Designing a nanobody against ribosomal protein bS6

The target is bS6, a protein of the small ribosomal subunit, from Spirochaetota. The site addressed here combines a helix with neighbouring strands, and offers a mix of hydrophobic side chains, charged side chains and exposed backbone.

Target sequence: MRDYEFTVIFDANEEKTTAGLELVTQAFAEKGVIITKQDDMGVRTLAYLIKKQDKGHYVYFELQADPADIKGYEKQFLLAPQILKFLFVKKEIHAPKKKD

Starting nanobody: QLQLVETGGGLVKPGGSLRLSCVVSGFPVRNFAMAWVRQAPGKELEWVSSILNNGGYTYYEDSVKGRFTISTDNAKNTLYLQMSSLKPEDTAVYYCARALLVYSKNPGYFSHWGQGTQVTVSS

Modelled complex:
Amino acid sequence: MRDYEFTVIFDANEEKTTAGLELVTQAFAEKGVIITKQDDMGVRTLAYLIKKQDKGHYVYFELQADPADIKGYEKQFLLAPQILKFLFVKKEIHAPKKKD
Amino acid sequence: QLQLVETGGGLVKPGGSLRLSCVVSGFPVRNFAMAWVRQAPGKELEWVSSILNNGGYTYYEDSVKGRFTISTDNAKNTLYLQMSSLKPEDTAVYYCARALLVYSKNPGYFSHWGQGTQVTVSS
């Protein structure tokens, strides 16, 4: 298990945002991913069009996940029409910031 | 097949306490974010509190911070809301829900709901 930051941009249509969140959370539940933080950043204007959309719904996660599973998530999410863009970033091992 | 059942509501005087329980079947609460959402008579739904997977990080609406505590018991697959220092404005139907977003005020971001339990705070 390693710490990851995961940012995902869903289609801003509320039904598609919901379907995308269900897909992501189910995929994580199947592998026992621990979501340690979630920040709903809301609908934001994109700097450029993605899948002909000028807006996307941004959600940020901090995760504890098995590094061996990350490629599988990336392949699955890349094919999901509800997901405009996403990024996993492995967190470096530093002293934790546990104040908040 | 998925089922969330709230219990523990009732009539209580201002300053009193109640513990709400939500027994969940069909999925393990430890794998999902869970929430309490309430609706006062004639009002919109109001998010109250959420707890992340495995009983991790907790979130509270400002008006209940310091008075309410959300928790889970994974062995019983049960979500709790301990309410203290209750006020008349806490009067509402309280719903247990599985959350897609941990502090959304939009009911569309809660995928599964219980039937609700009534909490009444009155003299």

Nothing here is measured in a laboratory: all structures and effects on binding are computed predictions. Residues are numbered sequentially along each chain, with no antibody numbering scheme.

At the start, the binder's CDR1 loop lies against target Gln26 and Ala29, and CDR2 meets target Ile35 and Lys37. CDR3 reaches both the target helix around Leu21 and the strand around Gln38. Each variant is made from, and compared with, the working design, meaning the best design so far.

Q: What does N106R, in CDR3, do to the starting design?

A: It is predicted to impair binding severely. Binder Asn106 makes a hydrogen bond to target Glu14, and with arginine there the nanobody cannot be placed reliably on the target. Arginine could in principle pair with glutamate, but it may be too long for this spot. The change is dropped.

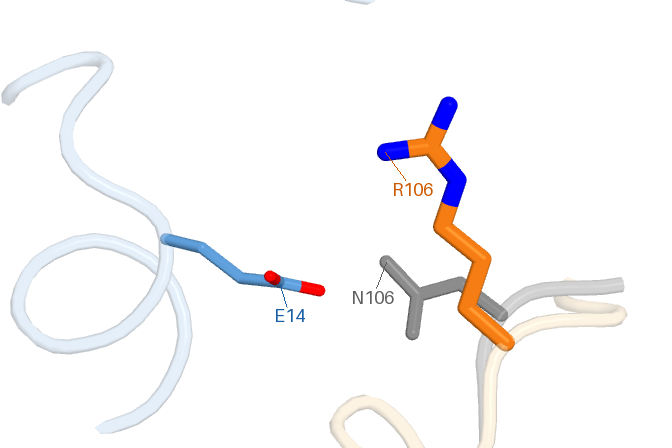
N106R near target Glu14, with the variant overlaid on the earlier pose, the old side chain in gray, the new one in orange and target residues in blue. Throughout, dashed lines are the polar contacts of just the one model drawn; the description keeps to bonds found in a majority of the models.

Q: How does a variant with T58I in CDR2 and Y103S in CDR3 fare?

A: It is expected to be a much weaker binder and is set aside. Beforehand, binder Thr58 has no consistent contact and Tyr103 only grazes target Gln38; afterwards the binding arrangement is uncertain. Such sparse contacts do not explain the loss, and neither change can be singled out.

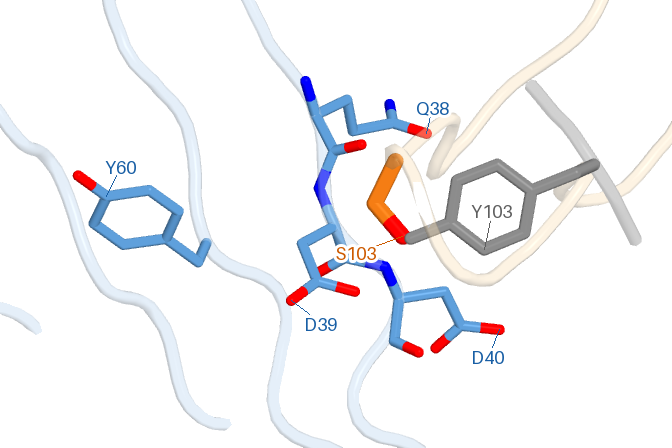
Y103S overlaid on the earlier pose, with target Gln38, Asp39, Asp40 and Tyr60.

Q: What is the effect of N31K, in CDR1?

A: The modelled interaction stays about the same. Like the asparagine it replaces, binder Lys31 rests against target Ala29, and it adds a hydrogen bond to that residue's backbone. Such a bond may be worth little where water can supply an equivalent. The working design keeps Asn31.

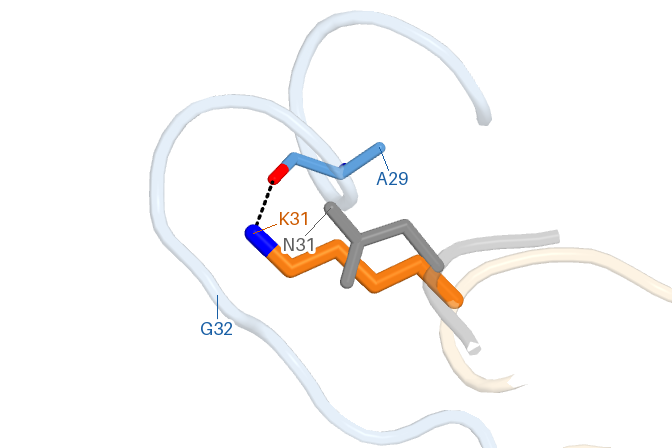
N31K beside target Ala29 and Gly32.

Q: What if N106Y puts an aromatic ring into CDR3?

A: The change is predicted to be harmful and is not kept. The starting design has a hydrogen bond from Asn106 to target Glu14, whereas this variant has no dependable placement. Tyrosine and arginine are both much larger than asparagine, which suggests that the position suits a compact polar residue.

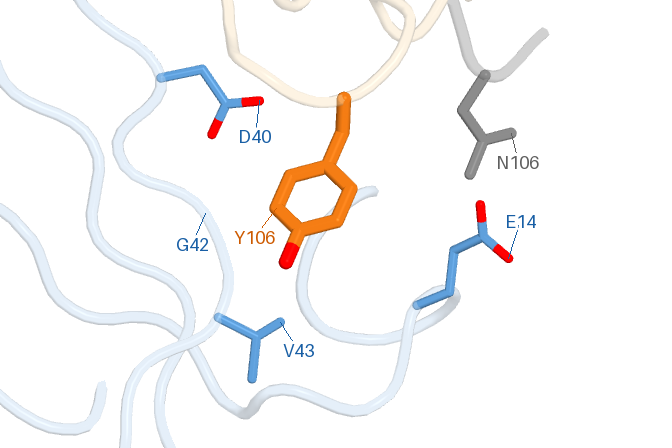
N106Y overlaid on the earlier pose, with target Glu14, Asp40, Gly42 and Val43.

Q: What comes of combining N31Y in CDR1 with L52W in CDR2?

A: The modelled interaction gets far weaker, so the pair is dropped. Binder Asn31 originally touches target Ala29, while binder Leu52 lies against target Ile35 and Lys37. The variant's structure is too uncertain to assign new contacts. Either ring might crowd the interface, and this variant alone cannot say which.

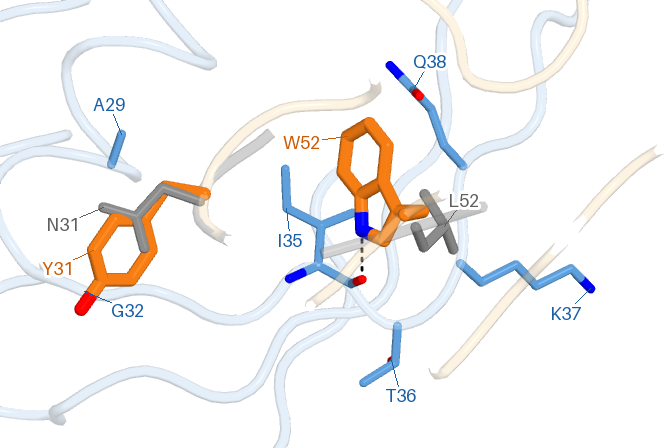
L52W and N31Y, with target Ala29, Gly32 and Ile35 through Gln38.

Q: How about N31W in CDR1 together with Y103N in CDR3?

A: The pair is predicted to be harmless, but offers no clear gain and is not adopted. Binder Trp31 keeps the contact with target Ala29, and Asn103 gives up the tyrosine's faint touch on target Gln38. Elsewhere, binder Asn53 gains a hydrogen bond to the backbone of target Ile35. Position 31 apparently has room for a large ring.

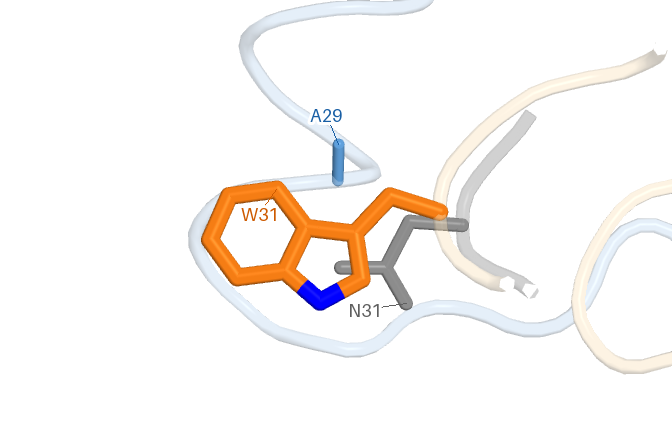
N31W next to target Ala29.

Q: What does Y103R, in CDR3, do alone?

A: It is predicted to improve binding greatly, and this variant becomes the working design. Direct contacts do not explain why: binder Tyr103 only brushes target Gln38, and Arg103 has no stable partner. Target Asp39 and Asp40 are nearby, so one possibility is longer-range attraction between the new positive charge and this acidic stretch.

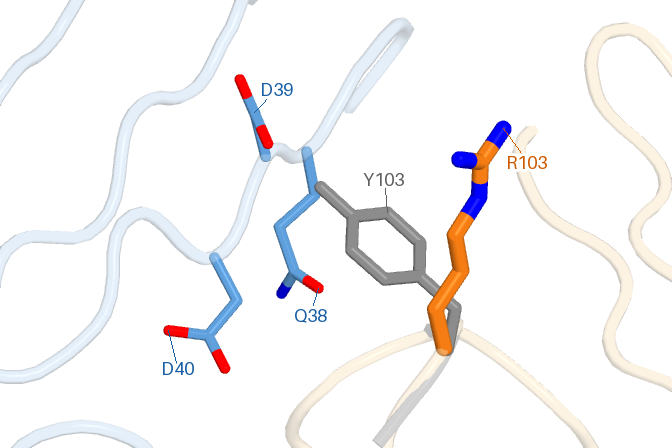
Y103R with target Gln38, Asp39 and Asp40.

Q: How does the working design respond to L52F and T58I, both in CDR2?

A: The result is expected to be a far weaker binder and is discarded. In the working design, Leu52 sits against target Ile35 and Lys37, and binder Thr58 makes no regular contact. The variant has no well-defined position on the target, so contacts cannot apportion the loss between the changes.

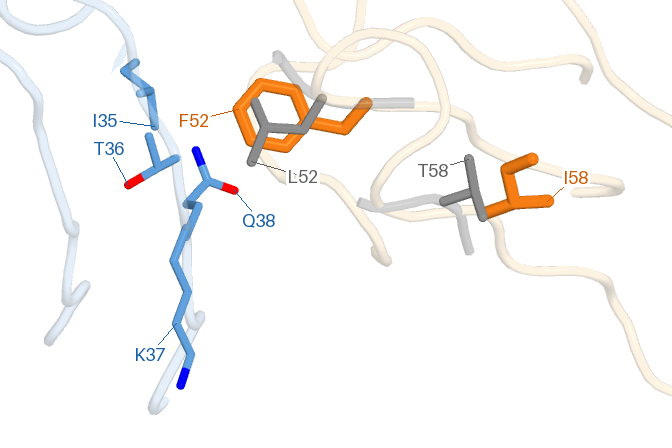
L52F and T58I, with target Ile35, Thr36, Lys37 and Gln38.

Q: What follows from K105R, in CDR3?

A: Predicted binding is essentially unchanged. Neither lysine nor arginine at binder position 105 holds a lasting contact with the target, and the charge is the same, so the interface probably feels little difference. Lys105 stays.

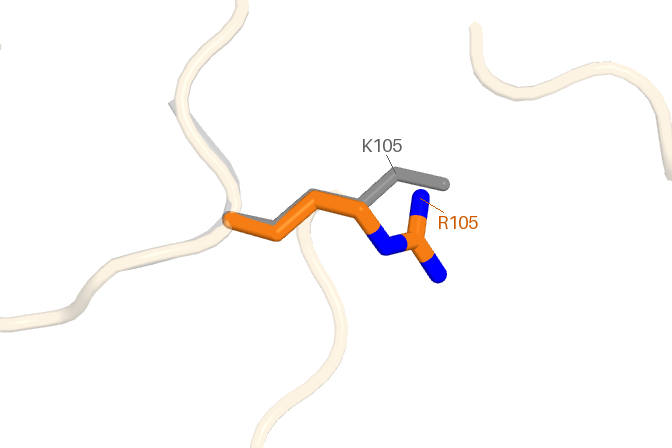
K105R, with no target residue close enough to be drawn.

Q: What happens with L52F by itself?

A: It is predicted to impair binding, and leucine is retained. Binder Phe52 keeps the contacts with target Ile35 and Lys37 and adds Thr36, but binder Tyr57 loses its contact with target Lys37. The larger ring seems to gain surface at a neighbour's expense. The loss is smaller than with T58I included, which suggests that T58I adds a cost in that pair.

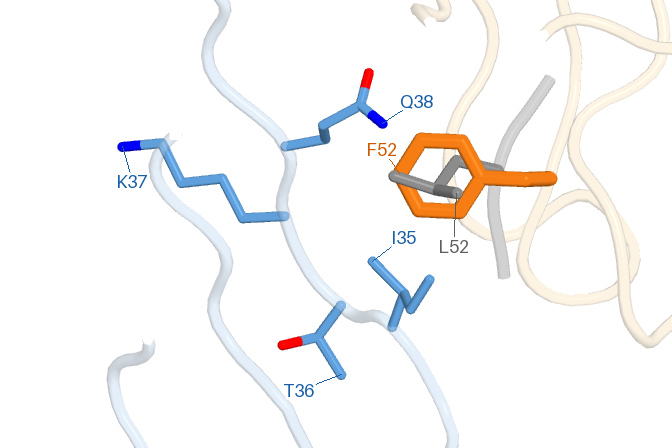
L52F beside target Ile35, Thr36, Lys37 and Gln38.

Q: What do L101T and N106R do together in CDR3?

A: They are predicted to be very harmful, and neither is kept. Binder Leu101 lies against target Leu21, Asp40 and Val59, whereas the shorter, polar Thr101 meets Gln38 and Asp40 and loses both hydrophobic partners. Binder Arg106 only skims target Glu14, without the hydrogen bond that asparagine makes. Both losses plausibly contribute, though N106R does badly even alone.

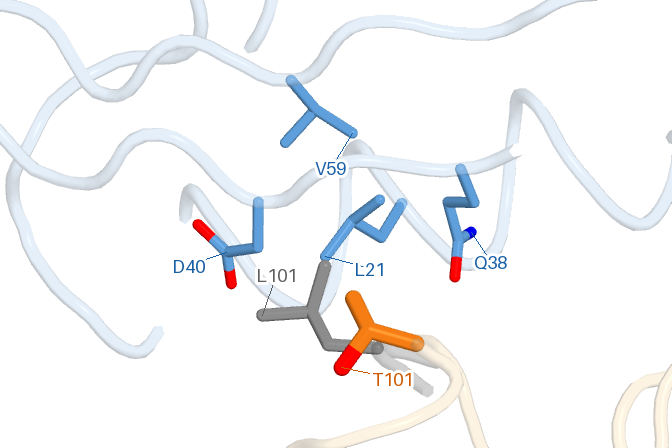
L101T with target Leu21, Gln38, Asp40 and Val59.

Q: What is the result of F32N in CDR1 with L100G in CDR3?

A: The modelled interaction gets much weaker, and the working design stands. Binder Phe32 normally covers target Ala29, while binder Leu100 nestles against target Thr18, Leu21 and Glu22 and bonds through its backbone to target Gln38. The variant's placement is unreliable. Both changes remove hydrophobic surface, and glycine may also loosen the loop, but their shares cannot be separated.

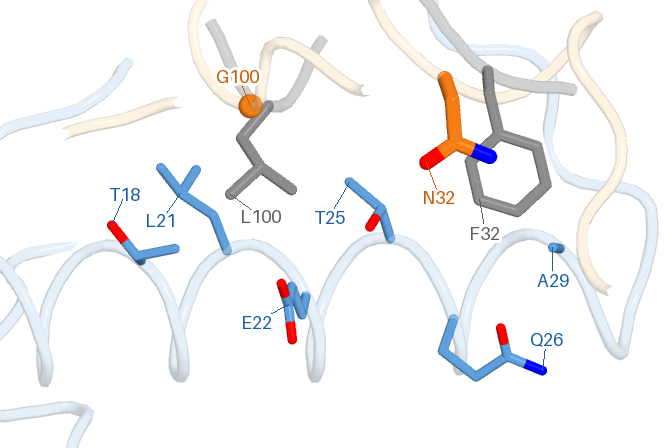
L100G and F32N, with target Thr18, Leu21, Glu22, Thr25, Gln26 and Ala29.

Q: How does L52N, in CDR2, compare with the working design?

A: This variant is expected to be a much weaker binder and goes no further. Where binder Leu52 rests on target Ile35 and Lys37, Asn52 makes only a glancing contact with Ile35. Asparagine is roughly leucine's shape, but its polar amide is probably a poor partner for isoleucine and the hydrocarbon stem of lysine.

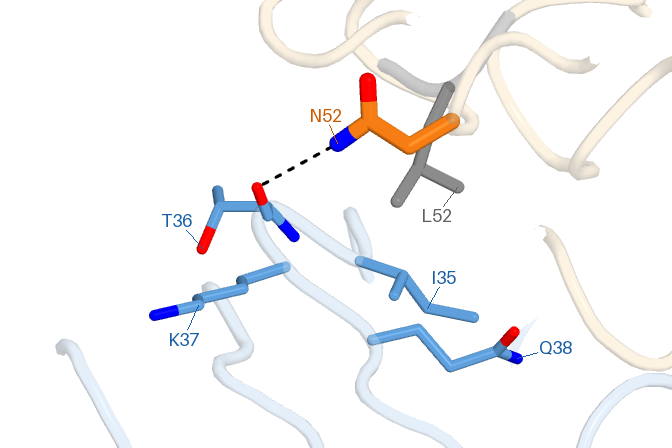
L52N with target Ile35, Thr36, Lys37 and Gln38.

Q: And what about L52R?

A: The change is predicted to impair binding greatly and is rejected. Binder Arg52 leaves target Ile35 and Lys37, forming a salt bridge with target Asp39 and a hydrogen bond to the Asp40 backbone, while coming close to the like charge of target Arg44. Binder Tyr57 loses target Thr36 and Lys37, and binder Leu100 loses target Thr18. The new polar bonds apparently cannot repay the lost packing and possible repulsion.

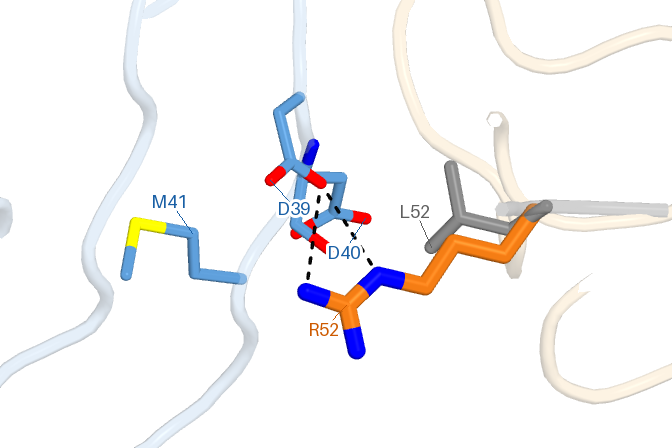
L52R with target Asp39, Asp40 and Met41, the earlier binder overlaid on the new pose.

Q: What comes of F32L in CDR1 with L101I in CDR3?

A: The pair is predicted to be harmful and is left behind. Binder Leu32 has less contact with target Ala29 than phenylalanine does, and binder Ile101 keeps target Leu21 and Asp40 but misses Val59. Binder Leu100 also loses target Thr18. In exchange, binder Phe27 meets target Ala29 and Glu30, and binder Arg98 hydrogen-bonds to target Gln26. Since both new residues are hydrophobic, size or shape seems to matter at one or both positions.

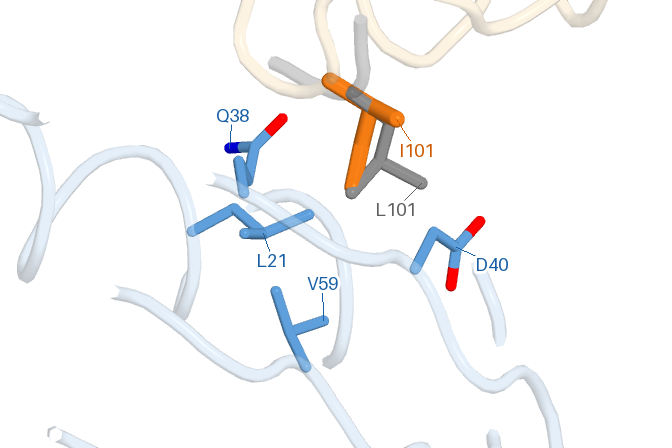
L101I with target Leu21, Gln38, Asp40 and Val59.

Q: How does a variant with N53G in CDR2 and G108K in CDR3 fare?

A: It is expected to be a stronger binder and becomes the working design, with both changes joining Arg103. Binder Gly108 only grazes target Thr18, whereas Lys108 lies along target Glu14 and forms a salt bridge with it. At binder position 53, packing against target Ile34 gives way to light touches on Ile34 and Ile35, and binder Tyr57 loses target Thr36. The salt bridge is a plausible source of the gain, but neither change is tested alone.

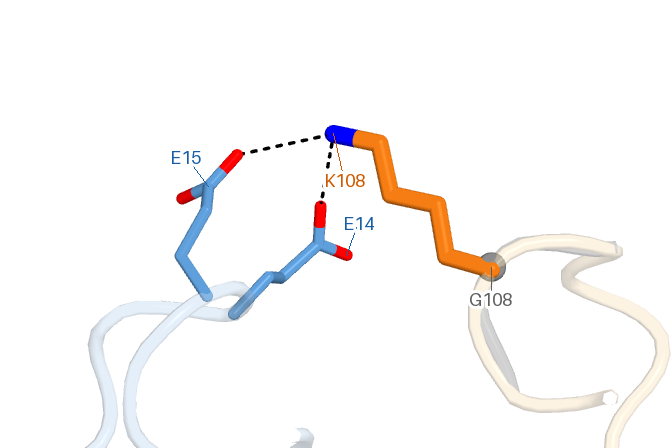
G108K near target Glu14 and Glu15.

Q: What happens with N31Y by itself?

A: The modelled interaction gets stronger, and Tyr31 is carried forward. In the working design, Asn31 touches target Ala29 and hydrogen-bonds to the backbone of target Val33. Tyrosine gives up that bond but spreads over target Ala29, Gly32 and Ile34, a surface that probably suits a flat ring. Binder Tyr57 also gains a backbone-to-backbone hydrogen bond with target Thr36. A ring alone may not suffice, since Trp31, in an earlier background, reaches only Ala29. This result also points to L52W as the likelier problem in its pairing with N31Y.

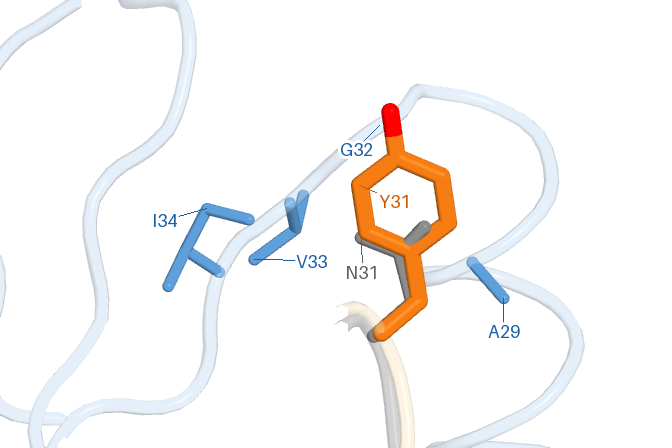
N31Y with target Ala29, Gly32, Val33 and Ile34.

Q: What is the effect of F32Y in CDR1 with L101N in CDR3?

A: Together they are predicted to impair binding severely, and neither is adopted. Binder Tyr32 keeps target Ala29 and adds a hydrogen bond to Gln26. Binder Asn101 hydrogen-bonds to target Asp40 but loses Leu21 and Val59, and the backbone bond between binder Tyr57 and target Thr36 disappears. The new hydrogen bonds seem a poor trade for hydrophobic packing, although the two changes are not separated.

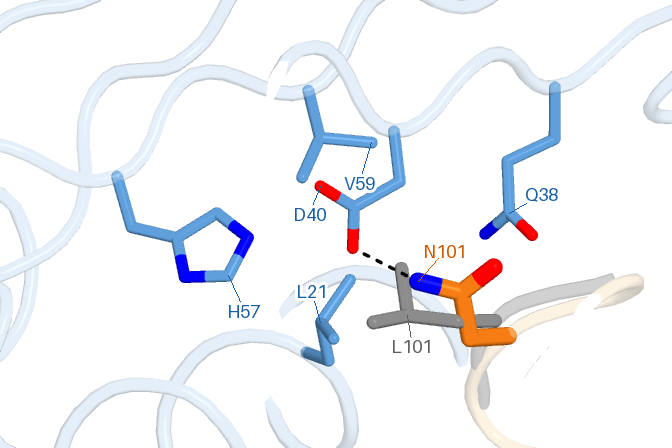
L101N with target Leu21, Gln38, Asp40, His57 and Val59.

The best design overall carries N31Y, N53G, Y103R and G108K. It is expected to be a far stronger binder than the starting nanobody, and its interface is predicted with confidence.

Final nanobody: QLQLVETGGGLVKPGGSLRLSCVVSGFPVRYFAMAWVRQAPGKELEWVSSILGNGGYTYYEDSVKGRFTISTDNAKNTLYLQMSSLKPEDTAVYYCARALLVRSKNPKYFSHWGQGTQVTVSS

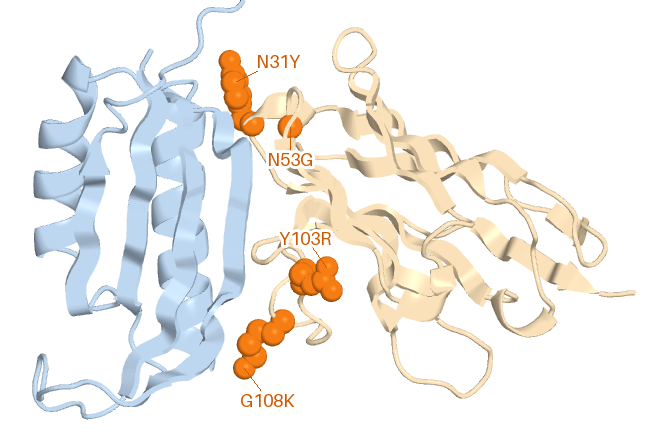
The whole final complex, with the target in pale blue, the binder in pale orange and the side chains that differ from the start as orange spheres.

For this target, the predictions favor a hydrophobic centre in CDR3. Binder Leu100, Leu101 and Tyr109 gather around target Leu21, with Leu101 also reaching target Val59, while the backbones of binder Leu100 and Val102 bond to target Gln38. Along the target strand from Ile34 to Gln38, they favor leucine at binder position 52 over aromatic, polar or charged replacements, supported by binder Asn54, Tyr57 and Tyr59. In CDR1, the rings of Tyr31 and Phe32 cover the patch around target Ala29.

Around that centre, the predictions favor a compact Asn106 facing target Glu14 and positive charge near the target's acidic residues: binder Arg103, despite its lack of steady contact, and binder Lys108, which arrives together with Gly53. They disfavor bulky side chains at binder position 106, as well as every combination tried that includes T58I or replaces Phe32, Leu100 or Leu101. Above all, they argue against gaining a hydrogen bond or salt bridge at the cost of existing hydrophobic packing.